The target is the Host attachment protein from Gammaproteobacteria, and the sequence shown may be one domain of it.

Target sequence: MSAAWVVVADTSRARIFSAEKPASSLVEIQTLAHPEARLHEGDLVSDTAGRDRSSGMRAHNVGHTNDAKQEEASRFASHVCETIECGRVNRHFKKLYVIAAPSFLGMLRKQQTSSVQRVIAGEVSKNLSSHNLNDIRKSLPEYL

Starting binder, a nanobody: EVQLVESGGGLVQAGGSLRLSCVASGIIISKSVMAWYRQPPGNERDWVATIYRRAIMYADSVKGRFTVSRDNAKNTLYLQMNSLEPEDTATYYCWDYKQEIWGQGTLVTVSS

Backbone model:
């Protein structure tokens, strides 16, 4: 059982690290990728901009591509939380730290079980998903 | 009543493959946190793998050799075991974390 897991995520990728002891360096143990989010991101960008500007009165039409993008992000947040729950039920970690930009952090919170919420020891409202291990470790308490 | 019934065990030579099945009733496995455990002769039960919806985790000792899957229409959990070694000899059990229920187990014997 590791002292902590650290999950660093955005809408397309989640990196999971473990710290064996509270003062340990991080070891990356798993990466989750959401290929559909990347594909939909490209499609939505090329098609969405014009529709959004035509909106106002027709929320149904304006919302279709933005709803699809949010739905894909929500599905990935669900997958990340499922992975965390697997680790929790197997007692792989004592504490959980979550690092994500504010909007995705909010999506993760909505998907978390009460059991997962009870083991969250800290959250960092930054997108560090593409950062190196040193940057990620520096964003966390010296003693996890 | 919740029941888990494992099958597919048997005798296999080292390097061989087997596929285990766990048929569930009284729960919906696609919505459950399920696991495979194994108990080597004379030893405690060891964790093998856990599956919850899209998330799957494996013990280090079986990573790359074993694969968990399920068939939702048959409400069945599978364990595909490849590159079997004598140390994989055990009774294999499926487990439901919520109901805290074991199946009867299925014996796998790997000969050298």

Every structure and every outcome below is computed, not measured: a structure prediction model supplies the complexes, and each edit is judged by how the model's interface scores compare. Residues are numbered sequentially along each chain as shown, not by an antibody scheme.

### Candidate 1: Y52E

The first edit replaces Y52, in CDR2 of the binder, with glutamate. In the starting design, which serves as the first running best, Y52 lies against two acidic residues on a target helix, E82 and E85. The edit exchanges a large, neutral aromatic ring for a shorter side chain that carries a negative charge.

After Y52E, the binder is predicted to hold on to the target far more loosely than the running best does. The model gives no reliable placement for E52, so its new contacts cannot be read. A likely reason is charge: a third acid beside E82 and E85 should be repelled, whereas the tyrosine ring can rest there without that penalty. The edit is dropped, and Y52 stays.

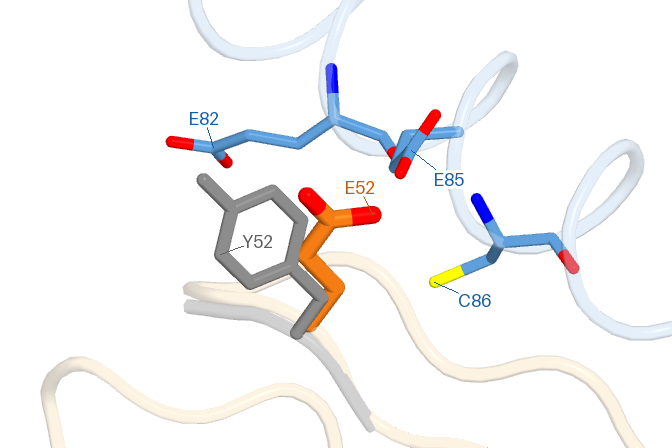
Close-up of Y52E laid onto the earlier pose, with the old side chain in gray, the new one in orange and target residues E82, E85 and C86 in blue. These views use one predicted model apiece and draw its polar contacts as dashes; the text follows the consensus of the predictions, so the two can differ.

### Candidate 2: R54L

R54 also belongs to CDR2. Its side chain lies against H79 of the target, and its backbone hydrogen-bonds to E82. Leucine removes the positive charge and puts a shorter, greasy side chain in its place.

It is R54L whose consequences for binding are reported here: predicted binding holds, at about the level of the running best. L54 keeps the backbone hydrogen bond to E82 but loses the contact with H79, and elsewhere the binder's W47 gives up its hydrogen bond to N90. The surviving bond comes from the backbone, which may be why the side chain can change at so little cost. The running best keeps R54.

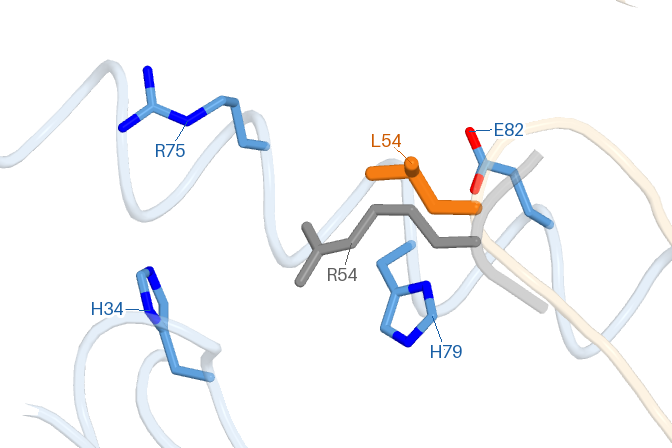
Close-up of R54L, with target residues H34, R75, H79 and E82.

### Candidate 3: Y97F

Y97 sits in CDR3, where it packs against V89 of the target and hydrogen-bonds to N90. Phenylalanine keeps the aromatic ring and removes only the hydroxyl group, so this edit asks what the polar end of the side chain is worth.

Grafting Y97F onto the running best leaves its predicted grip on the target essentially unchanged. F97 still packs against V89, while the hydrogen bond to N90 disappears. The inference is that this bond adds little in the model, perhaps because the tyrosine hydroxyl can be satisfied by water when the binder is free. Y97 remains in place.

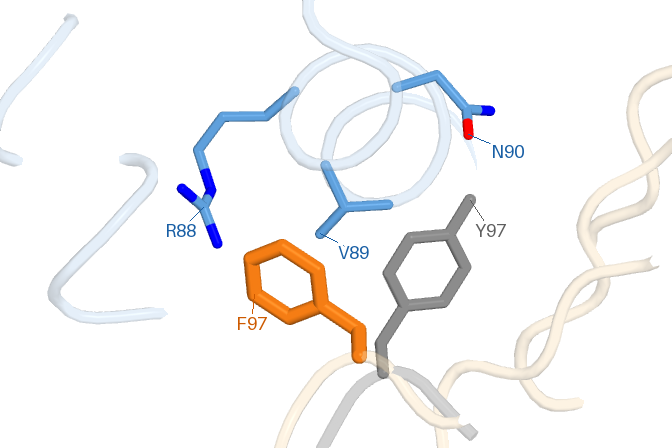
Close-up of Y97F, with target residues R88, V89 and N90.

### Candidate 4: M57I

M57, near the end of CDR2, reaches several parts of the target: W5 on a strand, C86 and G87 on a helix, and H92 in a loop. Isoleucine is also apolar, but it is branched and more compact than the long, flexible methionine.

Carrying M57I, the binder will, by prediction, attach to the target more firmly. I57 nevertheless touches less than M57 did, keeping only its packing on C86. The contacts therefore do not explain the gain; at most, they suggest that a compact apolar side chain is enough beside C86. M57I is carried forward, and the running best now has I57.

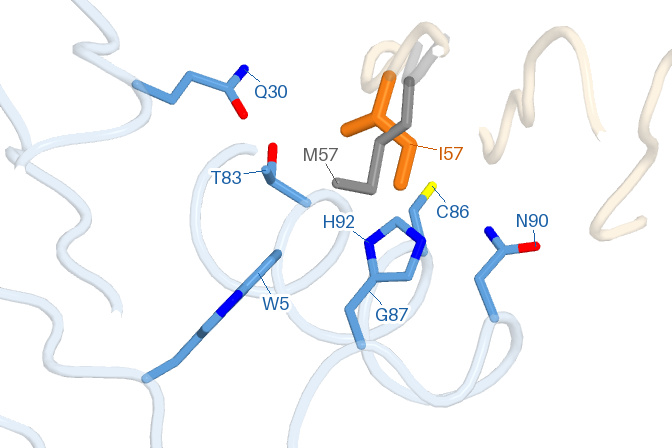
Close-up of M57I, with target residues W5, Q30, T83, C86, G87, N90 and H92.

### Candidate 5: R54H

The next edit returns to R54, which is more heavily engaged in the new running best. Its side chain hydrogen-bonds to the backbone of R75 and to S78, packs on H79 and forms a salt bridge with E82, although it also lies close to the like charge of R75. Its backbone still hydrogen-bonds to E82. Histidine is shorter and, near neutral pH, mostly uncharged.

For the R54H variant, predicted affinity for the target stays about level with that of the running best. H54 retains only the backbone hydrogen bond to E82. So much contact lost for so little change suggests that the arginine's attractions are partly offset, plausibly by the nearby charge of R75 and the cost of stripping water from a charged group. The running best is not altered.

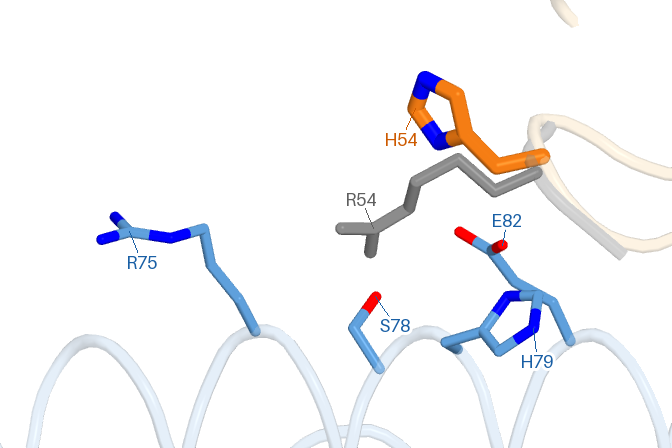
Close-up of R54H, with target residues R75, S78, H79 and E82.

### Candidate 6: I57Y

This edit puts tyrosine at position 57, where I57 packs on C86. The new side chain is much larger, with an aromatic ring and a polar hydroxyl.

As long as I57Y is included, the binder is predicted to underperform the running best by a wide margin. Y57 gains contacts all the same: it packs on W5, T83, C86, G87 and H92 and hydrogen-bonds to the backbone of T83. V33 now packs on V89 and T50 on N90, while W47 loses its hydrogen bond to N90. This longer list does not account for the drop. Size is a possible cause, since a bulky ring may fit only at some cost that a contact list does not show. I57 is retained.

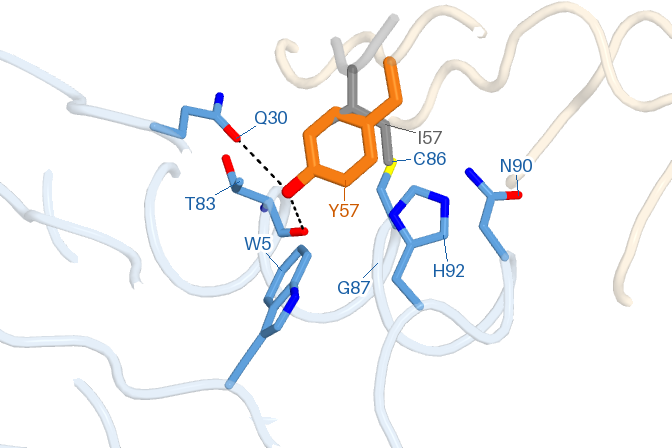
Close-up of I57Y, with target residues W5, Q30, T83, C86, G87, N90 and H92.

### Candidate 7: I56K

I56, the CDR2 neighbor of I57, only grazes Q30 on a target strand. Lysine substitutes a long, positively charged side chain for an apolar one.

After I56K, the binder is predicted to hold on to the target about as tightly as the running best does. K56 makes a hydrogen bond to Q30, but through its backbone, so the new charge finds no partner of its own. That fits a position at the margin of the interface, where the side chain has little to act on. I56 stays.

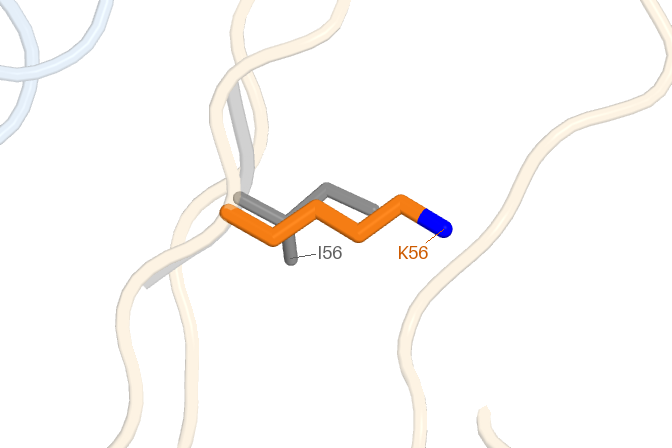
Close-up of I56K, where no target residue is close enough to be drawn.

### Candidate 8: V33A

V33 lies in CDR1 and makes only slight contact with V89 on the target helix. Alanine trims this apolar side chain to a single methyl group.

It is V33A whose consequences for binding are reported here: predicted binding holds, close to that of the running best. A33 still makes only slight contact with V89. Around N90, one hydrogen bond replaces another, as Y37 gains one and T50 loses one. Since V33 had little contact to lose, a neutral result is unsurprising. V33 is kept.

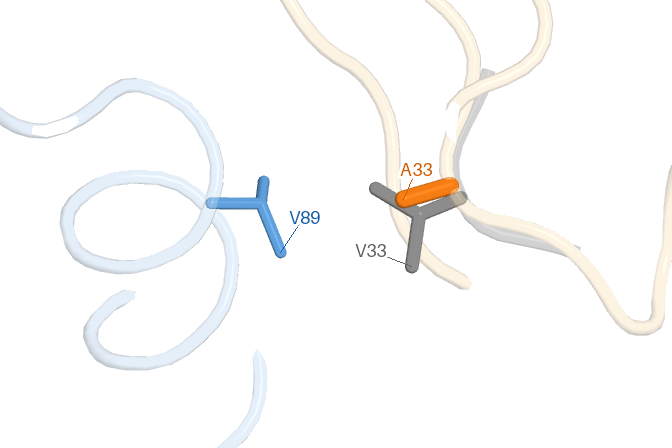
Close-up of V33A, with target residue V89.

### Candidate 9: Y97A

Y97 in CDR3 packs on V89 and N90 in the current running best and hydrogen-bonds to N90. Alanine removes both the ring and the hydroxyl, a much deeper cut than the earlier change to phenylalanine.

Grafting Y97A onto the running best improves its predicted grip on the target. A97 still packs on V89. Nearby, V33 now packs on V89, T50 packs on N90 and Y37 hydrogen-bonds to N90, while W47 loses its hydrogen bond there. One inference is that a small side chain lets these neighbors settle closer to the helix. Y97A is carried forward alongside M57I.

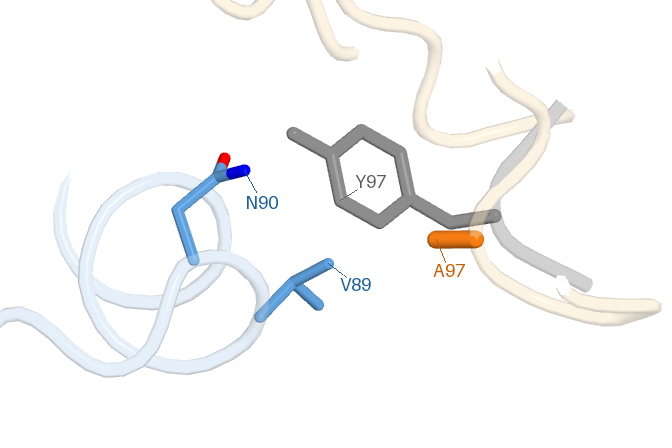
Close-up of Y97A, with target residues V89 and N90.

### Candidate 10: R53S

R53, in the middle of CDR2, packs on E82 of the target. Serine is short and uncharged, so the edit removes both reach and positive charge.

Carrying R53S, the binder will, by prediction, attach to the target far less firmly. The modelled pose itself changes, and S53 does no more than skim S78. The likely reason is the loss of a long, positive side chain that complements the acidic E82, though the shifted pose makes it hard to isolate that effect. R53 stays.

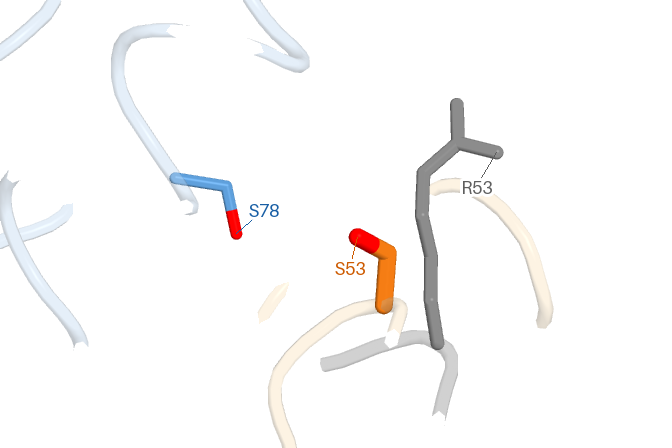
Close-up of R53S, with the old binder laid onto the new pose and target residue S78 drawn.

### Candidate 11: R54A

At R54, the side chain again hydrogen-bonds to S78, packs on H79 and forms a salt bridge with E82, with the like charge of R75 close by. The backbone hydrogen-bonds to E82. Alanine removes nearly all of the side chain.

For the R54A variant, predicted affinity for the target relative to the running best stays about level. Only the backbone hydrogen bond to E82 remains. Leucine, histidine and now alanine all give the same picture, which suggests that the backbone contact matters more here than the arginine side chain. R54 is left as it is.

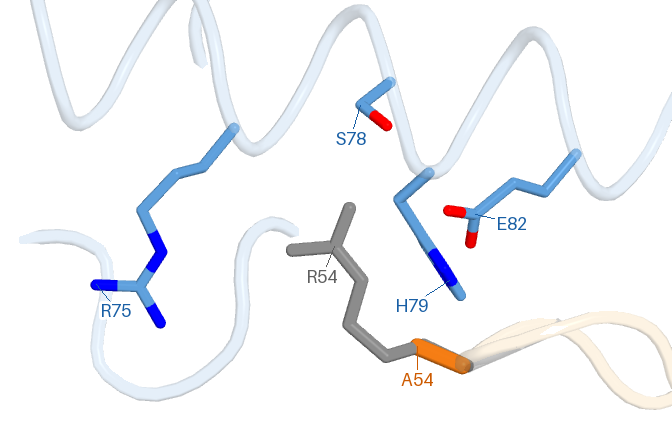
Close-up of R54A, with target residues R75, S78, H79 and E82.

### Candidate 12: V33I

V33, in CDR1, now packs properly on V89. Isoleucine keeps the branched, apolar character and adds one carbon.

As long as V33I is included, the binder is predicted to outbind the running best. I33 packs on E85 as well as V89. The extra carbon probably buries a little more apolar surface against the helix. V33I is carried forward, joining M57I and Y97A.

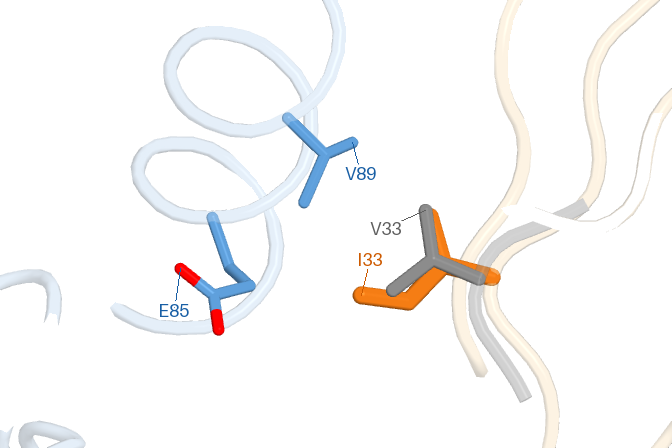
Close-up of V33I, with target residues E85 and V89.

### Candidate 13: I33Y

Position 33 is now edited from isoleucine, which packs on E85 and V89, to tyrosine, which is larger, aromatic and partly polar.

After I33Y, the binder is predicted to hold on to the target far more loosely than the running best does. Y33 packs on E85, C86 and V89, and I56 gains a backbone hydrogen bond to Q30. In exchange, Y52 loses its packing on E85, and R54 loses both its backbone hydrogen bond and its salt bridge to E82. The larger ring probably crowds its neighbors in CDR2. I33 is retained.

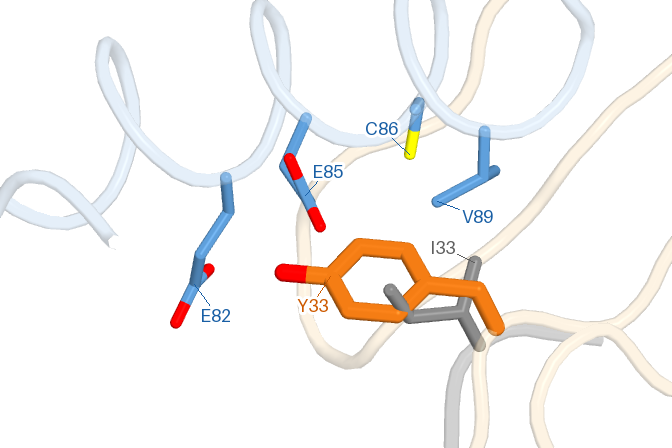
Close-up of I33Y, with target residues E82, E85, C86 and V89.

### Candidate 14: A97G

A97, in CDR3, packs on V89. Glycine removes its methyl group, the last of the side chain.

It is A97G whose consequences for binding are reported here: predicted binding worsens. G97 scarcely meets V89. The lost apolar contact is a plausible cause, and glycine's added backbone flexibility may contribute. A97 stays.

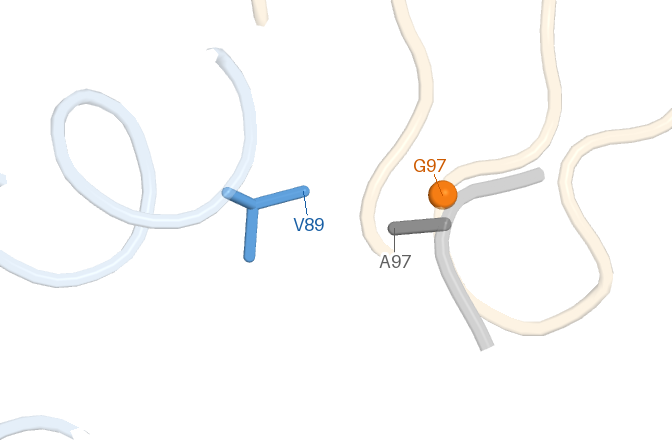
Close-up of A97G, with target residue V89.

### Candidate 15: R54Y

In the current running best, the side chain of R54 hydrogen-bonds to the backbone of R75 and forms a salt bridge with E82, and its backbone hydrogen-bonds to E82. Tyrosine brings a bulky aromatic ring without the charge.

Grafting R54Y onto the running best loosens its predicted grip on the target. Y54 keeps the backbone hydrogen bond to E82 and loses the side-chain contacts. Leucine, histidine and alanine lose such contacts too, at no clear cost, so the bulk of the tyrosine is a likelier culprit than the missing charge. R54 remains.

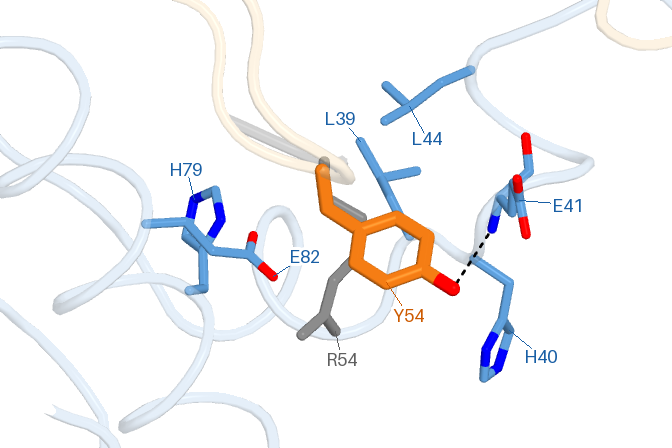
Close-up of R54Y, with the old binder laid onto the new pose and target residues L39, H40, E41, L44, H79 and E82 drawn.

### The resulting design

The overall best is the starting binder with V33I/M57I/Y97A, and its predicted binding is far better than that of the start.

Sequence of the best design: EVQLVESGGGLVQAGGSLRLSCVASGIIISKSIMAWYRQPPGNERDWVATIYRRAIIYADSVKGRFTVSRDNAKNTLYLQMNSLEPEDTATYYCWDAKQEIWGQGTLVTVSS

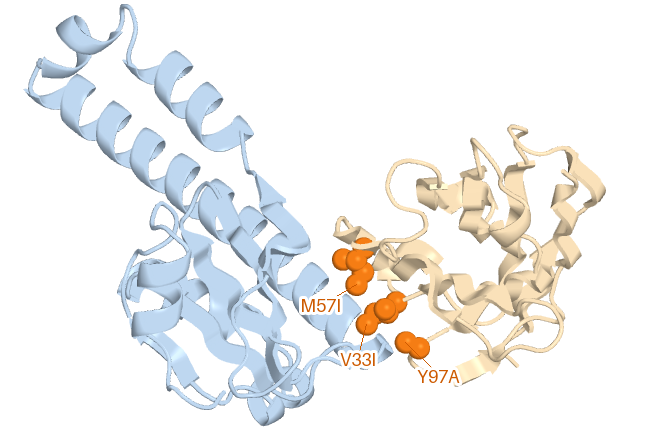
The whole final complex, with the target in pale blue, the binder in pale orange and the side chains that differ from the start as orange spheres.

### What this target asks of a binder

The predictions favor a binder that lays small and medium apolar side chains along the helix bearing C86 and V89, and meets the acids E82 and E85 without adding negative charge.

Three positions carry the gains. At 33, beside V89 and E85, isoleucine is preferred to valine; alanine does about as well as valine, and tyrosine is far worse. At 57, beside C86, isoleucine is preferred to methionine, and tyrosine is again far worse despite touching more of the target. At 97, against V89, alanine is preferred to tyrosine, while glycine goes too far. The hydroxyl of Y97 appears dispensable, since phenylalanine matches tyrosine.

Two more positions look sensitive, though each rests on a single edit. Position 52 does not tolerate glutamate near E82 and E85, and position 53 favors a long, positive arginine near E82 over serine.

Position 54 is more forgiving: leucine, histidine and alanine all match arginine, and only the bulky tyrosine costs binding. Position 56, at the margin, accepts lysine without benefit. W47, T50 and A55 also touch the target but are never edited, so their importance remains open.

The broader caution is against bulk and against counting contacts. Tyrosine is predicted to weaken binding wherever it is introduced, at 33, 54 and 57, and two of the three favorable edits leave the edited residue with fewer contacts than before.